A phenylalanine on one of the target's helices is the landmark of this site, offering a greasy ring among acidic loops. The target is an insertion element IS150 protein InsJ-like helix-turn-helix domain-containing protein, and the binder is a nanobody. Every structure and binding effect here is computed, and none is measured.

Target: MPQARLPFFPEEIELINTYIGVQKKNGIIYYFNGMMPVFQHPEEDFSSFRLFTSQLVVNGNVKQVDIVRAFDVSPVSVKRWVKKYREKGAWAFFY

Starting nanobody: QVQLQESGGGLVQPGGSLRLSCTASESIGSIKNMGWYRQISGKERELVARIFIKFSLADYSDSVKGRFTITRDNTKNTVYLQMNSLKRGDTAVYYCNAQATISGEVQNIWGQGTQVTVSS

This is the structural model for those sequences.
Amino acid sequence: MPQARLPFFPEEIELINTYIGVQKKNGIIYYFNGMMPVFQHPEEDFSSFRLFTSQLVVNGNVKQVDIVRAFDVSPVSVKRWVKKYREKGAWAFFY
Amino acid sequence: QVQLQESGGGLVQPGGSLRLSCTASESIGSIKNMGWYRQISGKERELVARIFIKFSLADYSDSVKGRFTITRDNTKNTVYLQMNSLKRGDTAVYYCNAQATISGEVQNIWGQGTQVTVSS
Repeated sequence: MPQARLPFFPEEIELINTYIGVQKKNGIIYYFNGMMPVFQHPEEDFSSFRLFTSQLVVNGNVKQVDIVRAFDVSPVSVKRWVKKYREKGAWAFFY
Repeated sequence: QVQLQESGGGLVQPGGSLRLSCTASESIGSIKNMGWYRQISGKERELVARIFIKFSLADYSDSVKGRFTITRDNTKNTVYLQMNSLKRGDTAVYYCNAQATISGEVQNIWGQGTQVTVSS
């Protein structure tokens, strides 16, 4: 079988998995599906980080282990964030 | 042997500023994140600010957001906490923390603590 065509990404991307990438520029974290920007947040906005990465897991775009590897965060923390998101939705990480 | 070398702290008037620093010993191994917790007298230790090394993601407690800034010196395993617009409620012992992989396990390393007192 011919290999499926892999998405192209911007330069200096780090992969969360085959389809989702991340990069930091000028204090902003940018998320990409191939060449398509899909989300961004400031580096100090940890709530948005937890929200978006939990959405990616719950929607089936990435596995929890992909977040652990890409961001060097603990598996226990990622599991807890995803659980909170499933229970409370977008408000899990904001007041 | 000291694994986290803390400095800074002291007495300051309300509205003043202090800068804390914390340097991790190279013997600690692979550090995943560093930051500060504080213990206000009569309360449990609480997060102040933490930086995850890989993407420099910075997490702040709501009580300090906009007033405190955590930064990292990539070349020295050192983090700094710039504390501006200090309030009497910021009086606490501030503890540096590092989470590191040691012998294949993630462990918490704590500093000895630095007193910050905001008083006129």

Numbering runs sequentially along each chain, with no antibody scheme. The landmark is target F46, touched by nanobody F52 and D59. Each step changes a nanobody residue in the template, meaning the best design so far, and its contact partners belong to the target.

The first step is F55→I in CDR2, where the ring rests against E14, V22, K24, I29 and F71. When this is modeled, the complex is destabilized. No reliable pose emerges, and a shorter, branched side chain probably cannot span that patch.

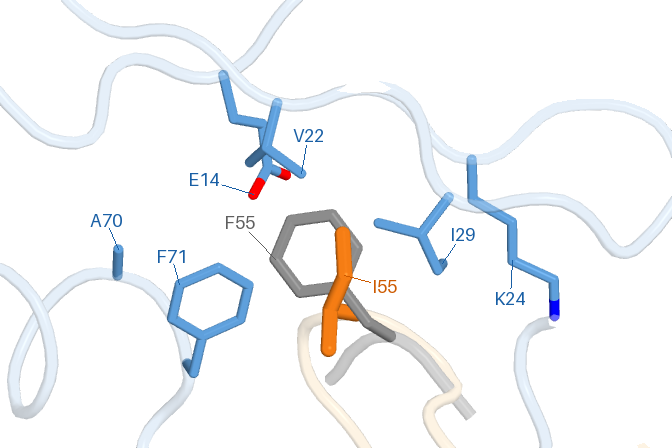
F55→I near target E14, V22 and F71, with the old side chain gray, the new one orange and target residues blue. Throughout, dashed lines are the polar contacts of just the one model drawn; only those that persist from model to model count as bonds in the text.

K32→R changes a CDR1 lysine that lies against D72 and forms a salt bridge with it. The variant's predicted affinity is higher than the template's. Arginine keeps both interactions and adds a hydrogen bond to the V73 backbone, likely because its guanidinium group offers more donors. R32 joins the template.

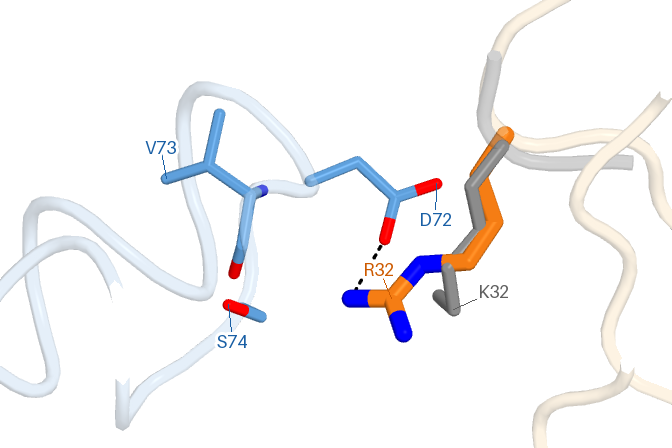
K32→R beside target D72, V73 and S74.

S56→N replaces a CDR2 serine that hydrogen-bonds to K24. In terms of predicted binding, this is neither a gain nor a loss. Asparagine only grazes E43, and R32 loses its bond to V73, while F55 shifts from E14 toward K24. The serine's hydrogen bond seems dispensable, and the template stays as it is.

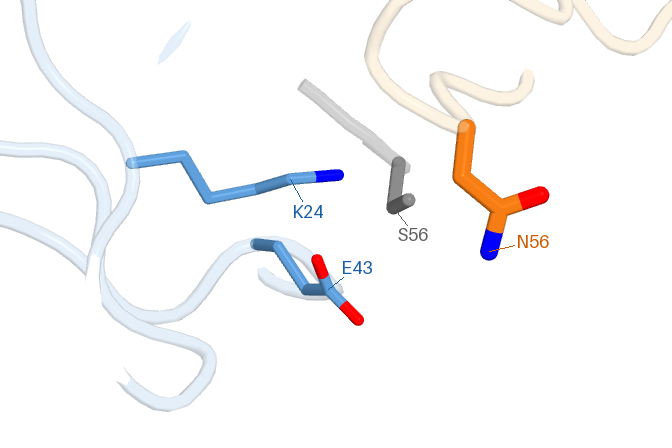
S56→N with target K24 and E43.

L57→F changes the CDR2 leucine nestled among I29, E43, F46 and F49. Modeling it gives a less stable complex. The ring reaches F71 and leaves E43, but the R32–V73 and S56–K24 hydrogen bonds disappear, as does F55's contact with E14. The extra bulk may nudge the nanobody out of position.

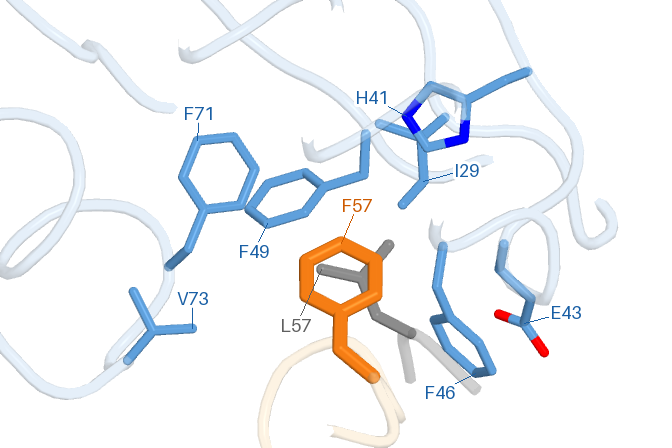
L57→F among target I29, F46, F49 and F71.

F55→Y adds a hydroxyl to the ring, which in the current template touches E14, V22 and F71. Computed affinity comes out about the same. Tyrosine hydrogen-bonds to E14 and lies against K24, I29 and F71, while nanobody A58 loses touch with E44 and nanobody K65 approaches the like-charged target R50. Gains and costs may cancel, and F55 stays.

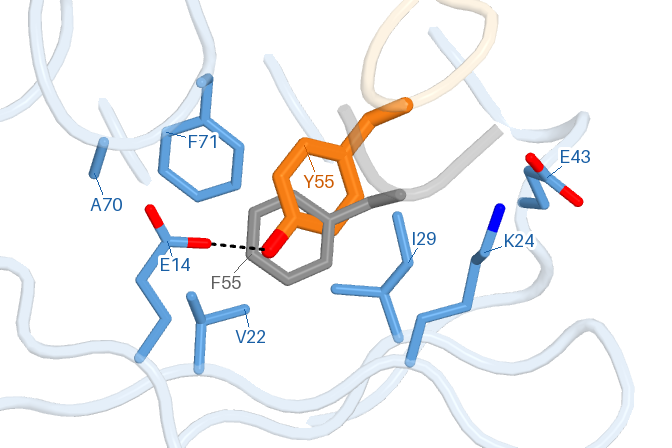
F55→Y with target E14, K24, I29 and F71.

F55→D puts a carboxylate in place of that ring beside E14, V22 and F71. For predicted binding, it is a large step backward. The model finds no convincing pose. Aspartate gives up the aromatic surface and probably brings negative charge too close to E14.

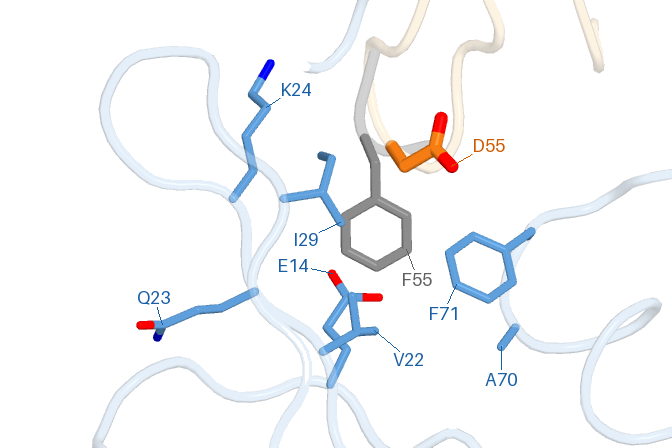
F55→D laid onto the template's pose, near target E14, V22 and F71.

D59→Y swaps out the CDR2 aspartate that leans on F46. In the model, the complex is strongly destabilized, with no dependable pose. Two rings might seem natural partners, but there may be too little room, or the negative charge may matter with target R50 nearby.

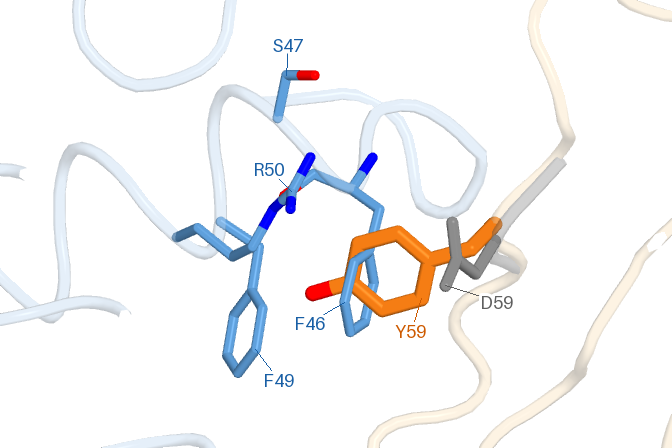
D59→Y placed on the template's pose, with target F46, S47, F49 and R50.

L57→A trims the leucine that contacts I29, E43, F46 and F49. Expected affinity is far lower than the template's, and no clear binding mode remains. Alanine presumably leaves this hydrophobic hollow unfilled. Since phenylalanine also does worse, the spot appears to suit a medium-sized side chain.

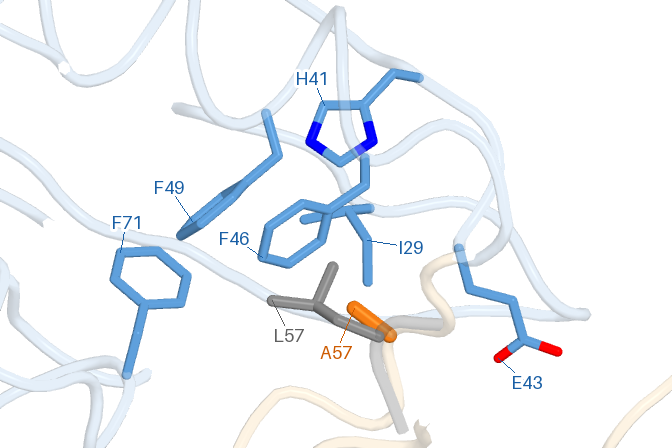
L57→A overlaid on the template's pose, among target I29, F46 and F49.

D59→L tries an aliphatic side chain where aspartate meets F46. Predicted binding takes a big step back, again without a trustworthy pose. Leucine is much closer to aspartate in size than tyrosine is, so the loss of charge or polarity looks like part of the problem.

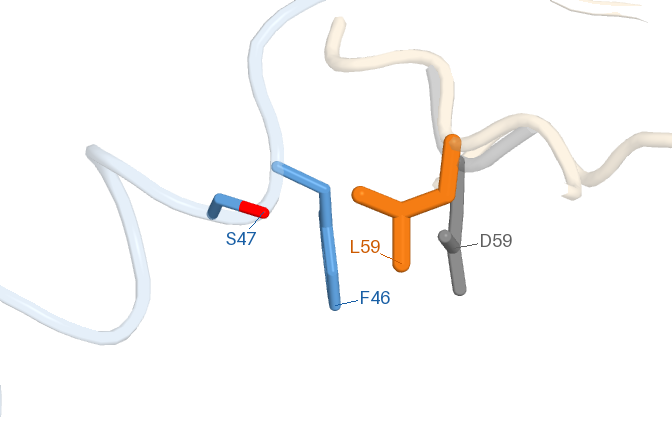
D59→L laid onto the template's pose, beside target F46 and S47.

K54→N changes a CDR2 lysine that forms a salt bridge with E14, hydrogen-bonds to the A70 backbone and rests on A70 and F71. When it is modeled, the complex is greatly destabilized and has no settled pose. Asparagine is neutral and probably too short to link those partners.

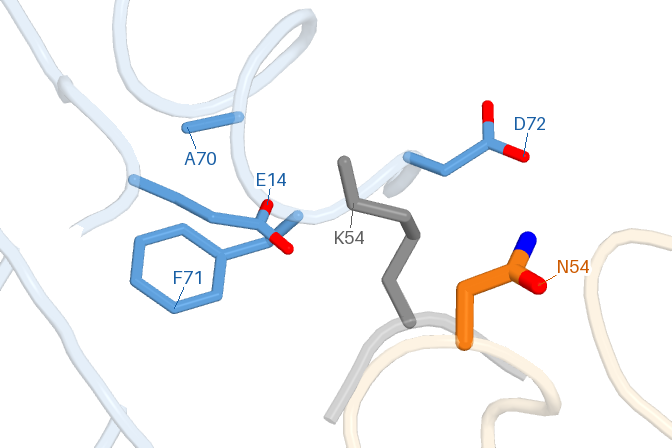
K54→N placed on the template's pose, with target E14, A70, F71 and D72.

D59→H offers F46 a polar ring in place of the aspartate. The variant's predicted affinity is much lower, and the model cannot place it reliably. Polarity alone seems insufficient. All three replacements are larger than aspartate and lack its negative charge, so either property could be responsible.

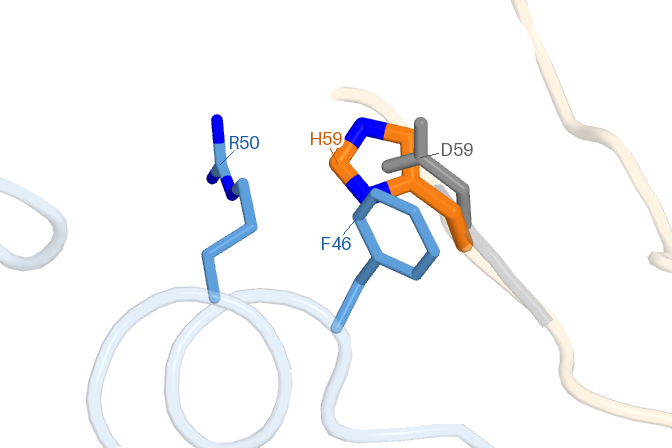
D59→H overlaid on the template's pose, near target F46 and R50.

Q107→E alters a CDR3 glutamine with no consistent target contact. In terms of computed binding, this is a step backward. Glutamate makes no steady contact either, yet the R32–V73 bond, F55's contact with E14 and a backbone hydrogen bond from nanobody A58 to E43 all go. The contacts don't explain how the effect travels that far.

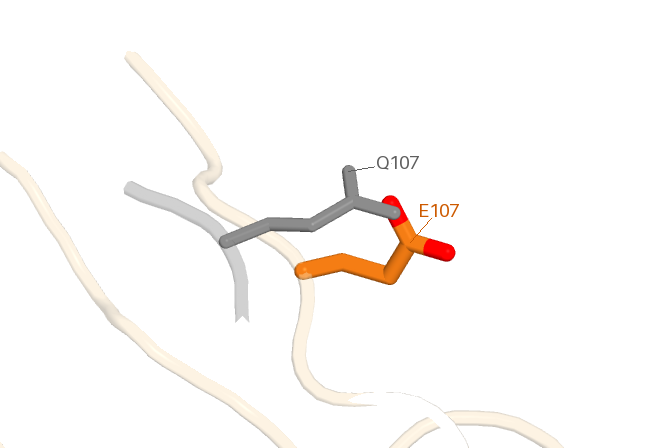
Q107→E, with no target residue close enough to draw.

K54→F puts a ring where lysine engages E14, A70 and F71. The modeled complex is severely destabilized, leaving no credible pose. Phenylalanine offers hydrophobic surface but neither a salt bridge nor a side-chain hydrogen bond. Together with the asparagine result, this points to a need for lysine's charge and reach.

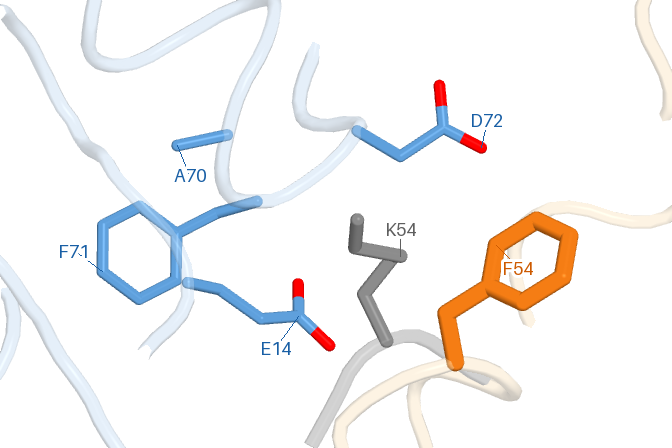
K54→F laid onto the template's pose, with target E14, A70, F71 and D72.

S56→G removes the side chain that hydrogen-bonds to K24. Predicted affinity is higher than the template's. Glycine merely brushes K24 and E43, so new contacts don't account for the gain. It may let the CDR2 turn adopt a backbone shape less comfortable for serine or asparagine. G56 is carried forward.

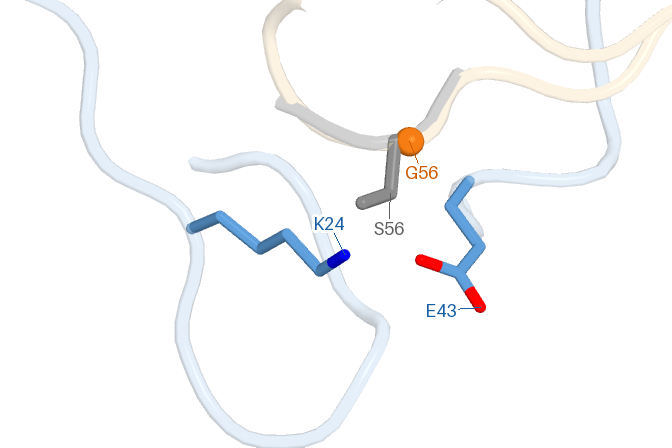
S56→G with target K24 and E43.

A58→K lengthens a CDR2 alanine that touches E44 and shares a backbone hydrogen bond with E43. For predicted binding, it is a large improvement over the template. Lysine keeps the backbone bond, lies along both glutamates and forms a salt bridge with E43. Meanwhile, K54 picks up contact with D72, and L57 lets go of E43. A long, positive side chain likely suits this acidic loop, and K58 enters the template.

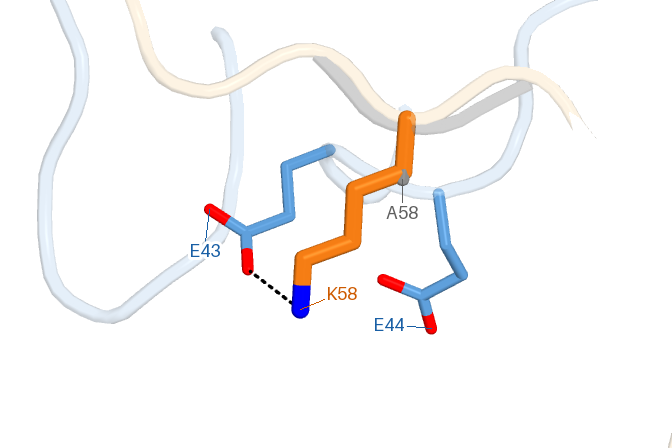
A58→K beside target E43 and E44.

Q99→I changes another CDR3 glutamine that has no lasting target contact. When it is modeled, the complex is essentially unaffected. Isoleucine finds no steady partner either, although L57 now touches F71. The position seems too far from the target for this swap to matter, and Q99 stays.

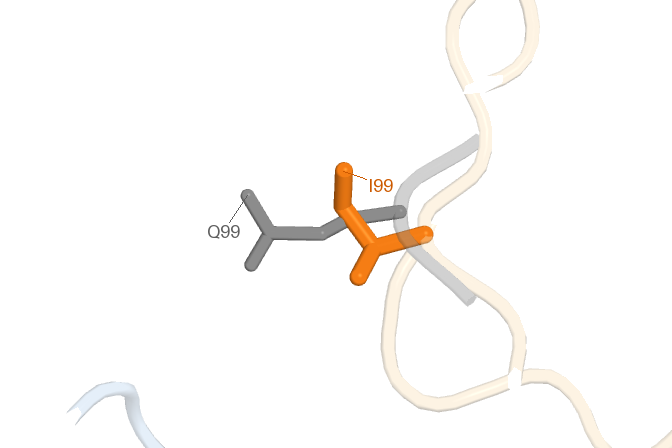
Q99→I, with no target residue near enough to show.

The best design overall carries K32→R/S56→G/A58→K. It is predicted to bind far better than the starting nanobody, with a confidently modeled interface.

Final nanobody: QVQLQESGGGLVQPGGSLRLSCTASESIGSIRNMGWYRQISGKERELVARIFIKFGLKDYSDSVKGRFTITRDNTKNTVYLQMNSLKRGDTAVYYCNAQATISGEVQNIWGQGTQVTVSS

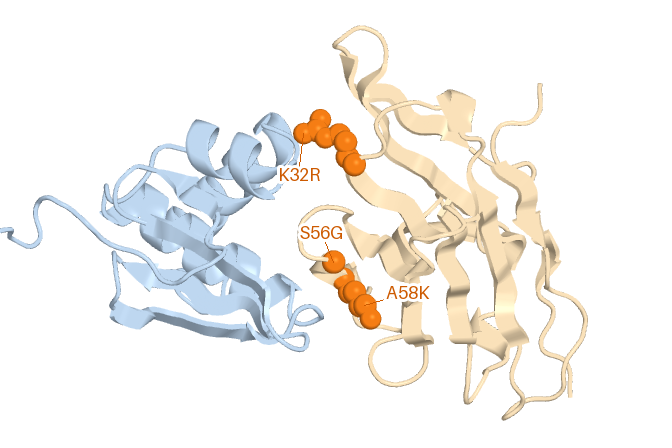
The whole final complex, with the target pale blue, the nanobody pale orange and side chains that differ from the start as orange spheres.

For this target, the predictions favor a CDR2-led interface with a hydrophobic center and positive charges around it. On the nanobody, position 55 wants an aromatic ring against target E14, V22 and F71, with phenylalanine and tyrosine about equal. Leucine at 57 fits target I29, F46 and F49, while F52, never varied, covers target F46 and V73. Around them, the models prefer R32 facing target D72, K54 facing E14 and K58 facing E43, along with glycine at 56 and aspartate at 59. They argue against giving up the ring at 55, shrinking or enlarging L57, neutralizing K54, putting a larger uncharged residue at 59, or placing glutamate at 107.